# A nanobody against a helix-turn-helix regulator

The starting design is a 119-residue nanobody (VHH) that meets a helix-turn-helix transcriptional regulator from Pseudomonadota with all three CDR loops. Every structure and effect here is predicted, and no binding measurements are involved.

Target: MKAIQLKMARAAVGLGVRELAELAGVTANTITRIENGADAKQSTLDALQAVLERDVIFLSDGETTSGGPGVRLRDKFGQGTE

Starting design: QVQLVESGGGLVQPGGSLRLSCAASGSGFFARIMGWYRQAPGEQRESVASMDSIGNTKYADSVKGRFTISRDNAKNTVALQMNSLKPEDTAVYYCHADILTRRGSGNYWGQGTQVTVSS

This is the structural model for those sequences.
Amino acid sequence: MKAIQLKMARAAVGLGVRELAELAGVTANTITRIENGADAKQSTLDALQAVLERDVIFLSDGETTSGGPGVRLRDKFGQGTE
Amino acid sequence: QVQLVESGGGLVQPGGSLRLSCAASGSGFFARIMGWYRQAPGEQRESVASMDSIGNTKYADSVKGRFTISRDNAKNTVALQMNSLKPEDTAVYYCHADILTRRGSGNYWGQGTQVTVSS
């Protein structure tokens, strides 16, 4: 996950900054700073990705179509509870 | 720990209505999906209705147009409005949630509430 994708993924999952911070074991201020363009440690980005990737697929630059990085929603309802 | 508590079951006549409610309580969790399953005697538990955190829904074909799921993310509650009830809807109804915590994700179930539609 690239830092620019963080806000995209958080919105796609429906997580607030405080909720994501608690789930990832980081501070809410850390998330806010990253979303505003601050540098982030790869370990911090990895922790945030681990929470978010259950519900999203992170797309690289030019993946599937031309353009920058993005996110795609996973099918949440297909998880084997039948 | 996260606990789910259902309410609102009971006995109704065919064509009647009931509203089920469920609340998820605890701390440090995110309910990715909340919904309702049901199980009649001798049958497997089946999905009735589910809603994700951004409002997408899925309904069993047998309840479409009669049941409506709603969710309050701030209170971590889910409700099932059941209209035009039929004897075939008689079952134990279970609240279900797919809950994400810092330790990972898992499926959580309520205790069940009986819905009986008298013939």

Numbering is sequential along each chain, rather than following an antibody scheme. CDR1's F30 rests on target V13, G14, L15 and L23, while CDR2 gathers around target K76 and F77. CDR3 reaches target L23 and R54. Each variant modifies the reference, the best design so far.

## Variant 1

Q: Binder G28 grazes target E22 and L23, and N107 has no stable partner. What does G28->R + N107->Y do?

A: Predicted affinity decreases sharply. No reliable pose emerges, and the earlier contacts do not explain why.

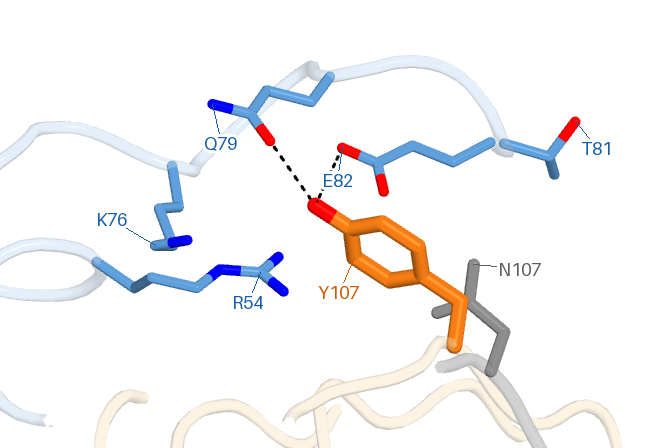
N107->Y near target R54, Q79 and T81, with the old side chain gray, the new one orange and target residues blue. Throughout, dashed lines are the polar contacts of just the one model drawn; the text counts only contacts that most of the models share.

## Variant 2

Q: S50 in CDR2 lies against target F77. How does S50->E fare?

A: It is predicted to be helpful and becomes the reference. E50 keeps the F77 contact and hydrogen-bonds to the target's G78 backbone, while binder Y37 and H96 engage target G80. The longer side chain may help secure this loop.

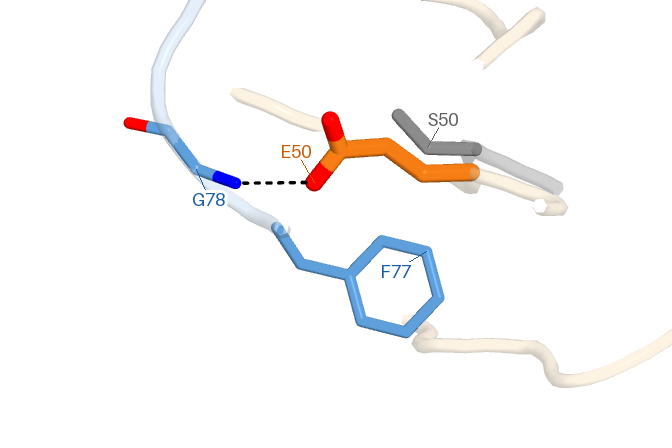
S50->E beside target F77 and G78.

## Variant 3

Q: Binder D52 touches target F77 and forms a salt bridge with K76; S105 hydrogen-bonds to target R54. What follows from D52->G + S105->E?

A: The pair is predicted to be harmful. Both new residues make only glancing contact, and binder R32 sits near the like-charged target K76. Losing polar bonds without replacement packing probably contributes.

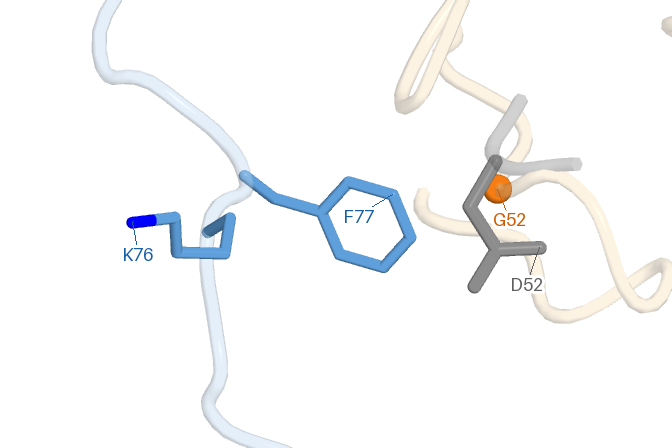
D52->G beside target K76 and F77.

## Variant 4

Q: F30 in CDR1 covers target V13, G14, L15 and L23. What is the effect of F30->R?

A: This single substitution is predicted to be very harmful, leaving no dependable pose. A flexible, charged side chain likely suits this nonpolar patch poorly compared with a phenyl ring.

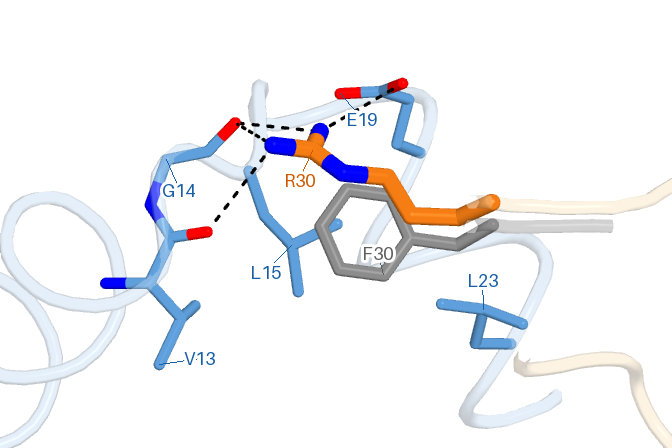
F30->R near target V13, L15 and L23.

## Variant 5

Q: Near F30 and its patch, binder R32 forms a salt bridge with target D55. What about F30->L + R32->G?

A: Predicted affinity decreases steeply, and the binder's placement becomes uncertain. Leucine is hydrophobic but lacks the flat ring, and glycine cannot form the salt bridge; either could matter.

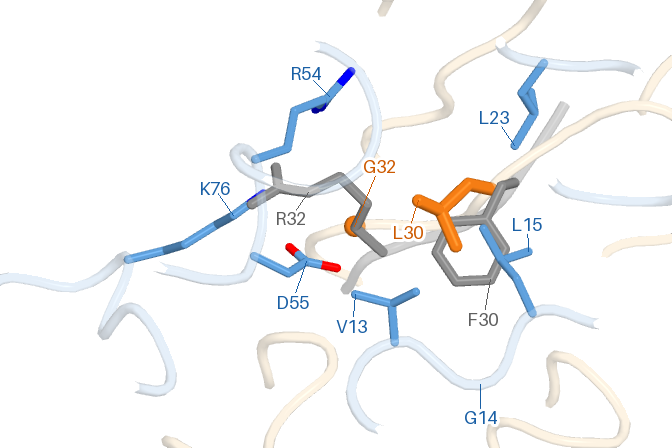
F30->L + R32->G near target L15, L23 and D55.

## Variant 6

Q: Binder R32 pairs with target D55, I33 touches K76 and F77, I54 touches A12, and S105 bonds to R54. How does R32->Y + I33->F + I54->V + S105->V fare?

A: The combination is predicted to be strongly harmful, with no trustworthy pose. Two new rings might crowd CDR1, but the individual effects cannot be separated.

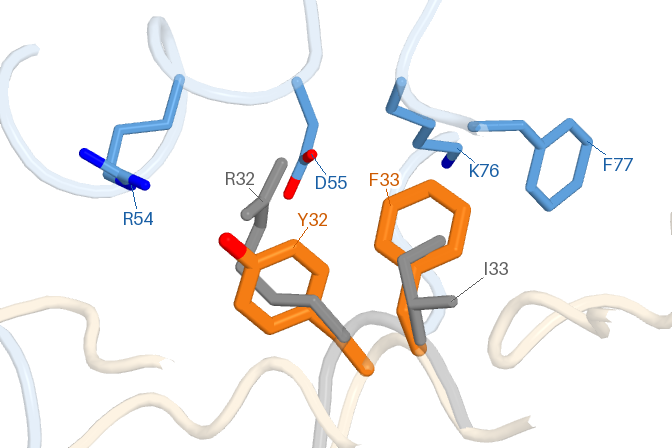
R32->Y + I33->F laid onto the reference pose near target D55, K76 and F77.

## Variant 7

Q: In CDR3, D98 has no lasting partner and R102 rests on target G25. What does D98->E + R102->T do?

A: Predicted affinity decreases greatly, and no convincing pose remains. The few contacts at stake do not account for such a loss.

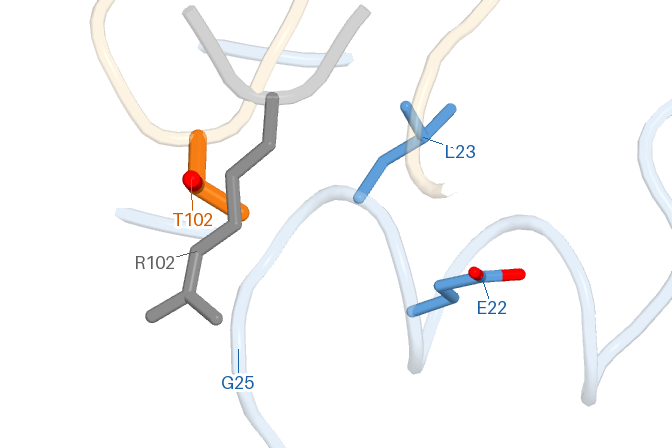
R102->T near target E22, L23 and G25.

## Variant 8

Q: Binder F30 covers the patch around target L15, and D52 contacts target K76 and F77. What follows from F30->I + D52->Y?

A: The pair is predicted to be very harmful, and the complex cannot be modelled with confidence. Losing the ring at position 30 is a plausible cause, though tyrosine's effect is not isolated.

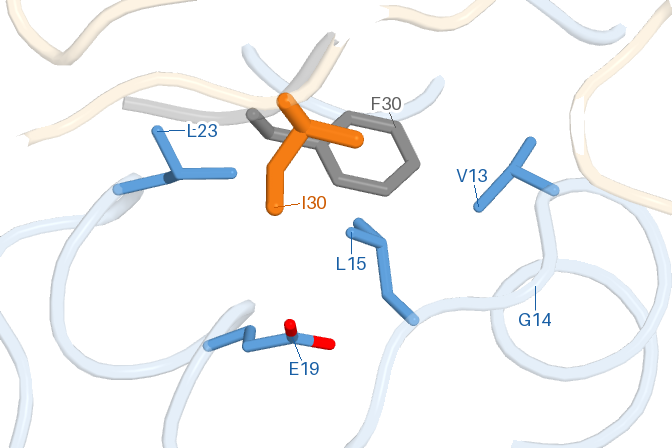
F30->I near target V13, L15 and L23.

## Variant 9

Q: Binder R32 pairs with target D55, I33 touches K76 and F77, Y59 has no steady partner, and N107 now bonds to the Q79 backbone. What about R32->T + I33->L + Y59->F + N107->D?

A: Predicted affinity increases, and all four carry forward. T32 touches target D55 and hydrogen-bonds to K76, L33 keeps its predecessor's contacts, and F59 remains unengaged. D107 rests on target G80 and bonds to T81's backbone and side chain, which may anchor the target's tail. Binder F30 trades target V13 and L23 for E19. No substitution can take sole credit.

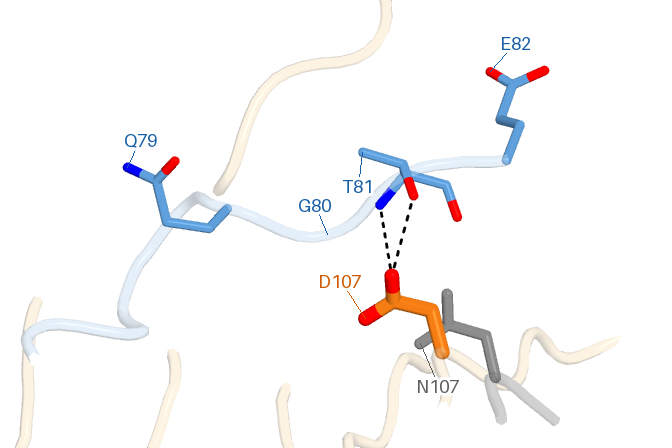
N107->D beside target Q79, G80 and T81.

## Variant 10

Q: Binder G28 skims target E22 and L23, F30 touches L15 and E19, S53 bonds to the V13 backbone, and L100 touches L23 and R54. How does G28->P + F30->K + S53->I + L100->P fare?

A: Predicted affinity decreases sharply. P28 and K30 hardly reach the target, I53 swaps a hydrogen bond for packing, and P100 keeps only target L23. Binder F29 moves onto target E19, E22 and L23, while D107 loses contacts, suggesting a shifted fit.

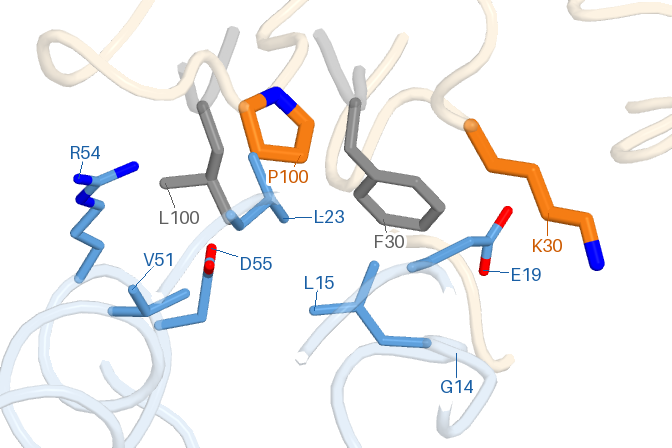
L100->P + F30->K near target L15, E19, L23 and R54.

## Variant 11

Q: Binder A31 has no stable partner, T32 contacts target D55 and K76, E50 contacts F77 and G78, and S105 touches R54. What does A31->P + T32->K + E50->S + S105->G do?

A: The set is predicted to be severely harmful, giving no reliable pose. Proline might distort CDR1, or lysine might repel target K76, but neither is tested alone.

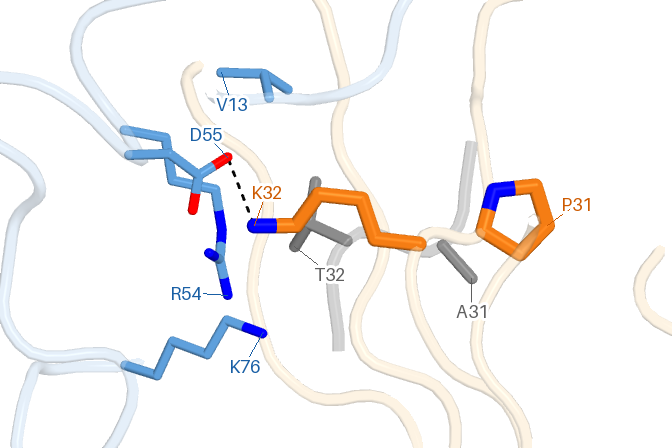
T32->K + A31->P near target V13, D55 and K76.

## Variant 12

Q: Binder F30 touches target L15 and E19, I54 skims A11 through G14, D98 pairs with K76 near D55, and G104 grazes R54. What follows from F30->Y + I54->F + D98->Y + G104->W?

A: Predicted affinity decreases greatly. F54 gains packing on target A12 through G14, and W104's backbone bonds to target R54. However, Y30 retains only L15, and both Y98 and T32 lack the earlier bonds to target K76. These losses may outweigh the gains.

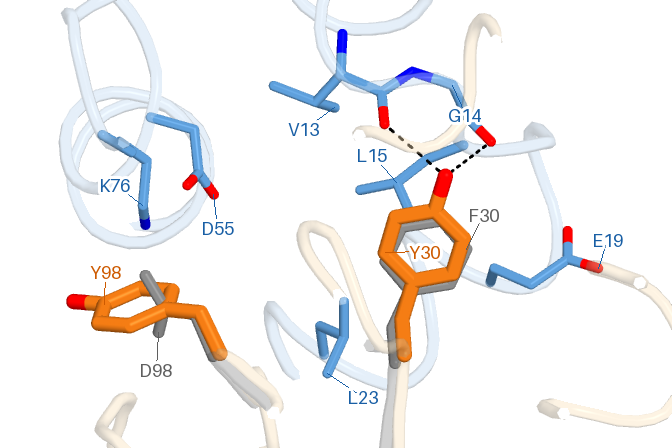
F30->Y + D98->Y near target L15, E19, D55 and K76.

## Variant 13

Q: Binder E50 touches target F77 and bonds to the G78 backbone, while D52 now only rests on F77. What about E50->S + D52->F?

A: The pair is predicted to be helpful and becomes the reference. F52 settles against target V13, D55 and L73, probably burying nonpolar surface that aspartate left unused. S50 gives up the G78 bond but keeps F77. Binder K58 gains a salt bridge with target D75, although some other contacts with K76 and F77 fade.

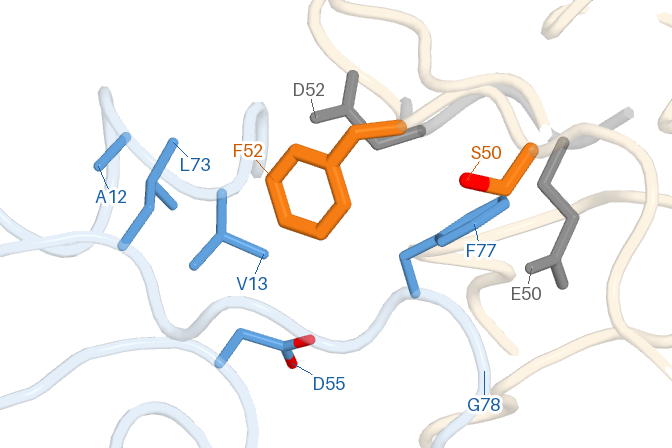
D52->F + E50->S near target V13, D55, L73 and F77.

## Variant 14

Q: In CDR3, S105 touches and hydrogen-bonds to target R54, which G106 only brushes. How does S105->G + G106->K fare?

A: Predicted affinity increases, so both are kept. G105 bonds to R54 through its backbone, and K106 still makes little contact. Moving the glycine may ease the loop's shape, but the contacts offer no clear explanation.

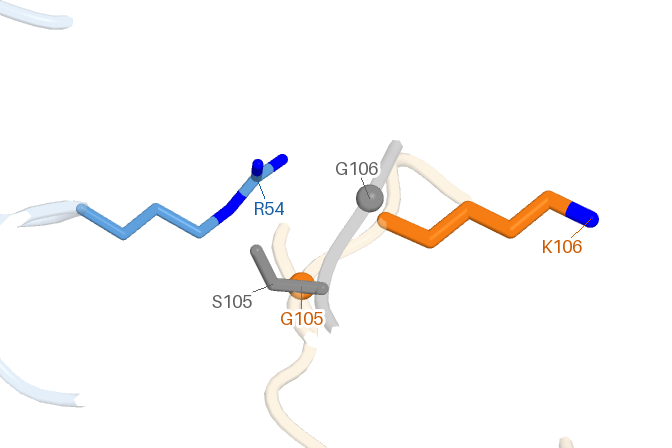
S105->G + G106->K beside target R54.

## Variant 15

Q: Binder L100 touches target L23 and R54, and G105's backbone bonds to R54. What does L100->M + G105->A do?

A: The pair is predicted to be harmful. M100 keeps L23 but exchanges R54 for V51, A105 merely leans on R54, and binder R102 loses target G25. A looser hold on R54 may be responsible.

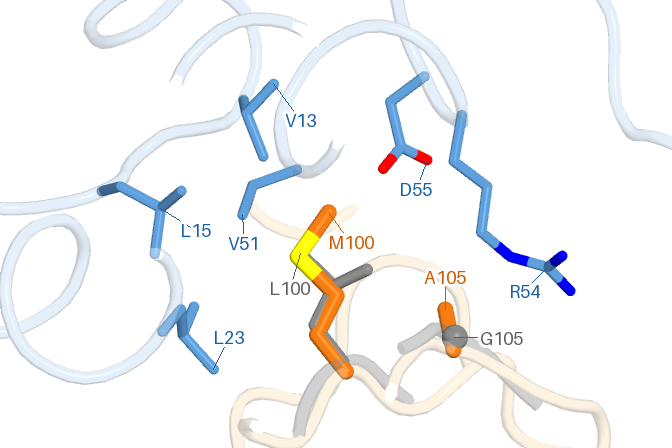
L100->M + G105->A near target L23, V51 and R54.

## Variant 16

Q: F52 in CDR2 lies against target V13, D55 and L73. What is the effect of F52->Q?

A: Predicted affinity decreases. Q52 only skims target L73 and R74, while binder L33 and I54 lose target K76 and A12, respectively. This lone change suggests that the ring's packing matters and supports its neighbors.

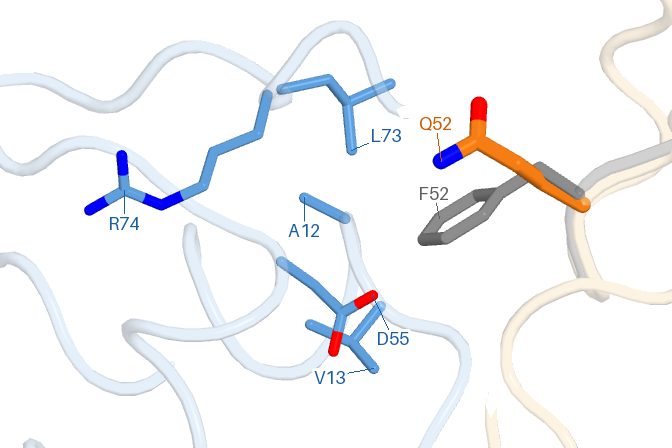
F52->Q near target V13, D55, L73 and R74.

## The resulting design

Variant 14 is the best overall, with a confidently modelled interface and much higher predicted affinity than the start. It carries R32->T + I33->L + D52->F + Y59->F + S105->G + G106->K + N107->D, with position 50 back to serine.

Final design: QVQLVESGGGLVQPGGSLRLSCAASGSGFFATLMGWYRQAPGEQRESVASMFSIGNTKFADSVKGRFTISRDNAKNTVALQMNSLKPEDTAVYYCHADILTRRGGKDYWGQGTQVTVSS

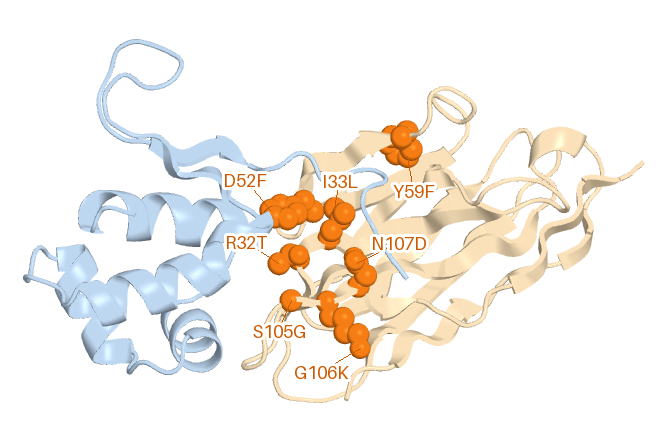
The final complex, with the target pale blue, the binder pale orange and side chains that differ from the start as orange spheres.

## What this target wants

The predictions favor two phenylalanines on the binder: F30 against target L15 and E19, and F52 against target V13, D55 and L73. Each has support from a single substitution.

The remaining preferences rest on combined changes and modelled contacts. Target R54 suits acidic partners at binder D98 and D107, a backbone bond from G105, and hydrophobic packing from L100, which also covers target L23. Binder T32 offers target D55 a small hydrogen-bonding side chain, and L33 lies along target K76. Binder K58 pairs with target D75 and joins S47 and S50 around F77. The target's tail, G78 through E82, takes hydrogen bonds from binder Y37, D107 and W109 and a salt bridge from R45.

The predictions argue against replacing F30, since every variant that does so fares much worse, even with another hydrophobic or aromatic residue. They also disfavor exchanging F52 for a polar side chain such as glutamine and, less certainly, adding prolines to CDR1 or giving up the acid at position 98.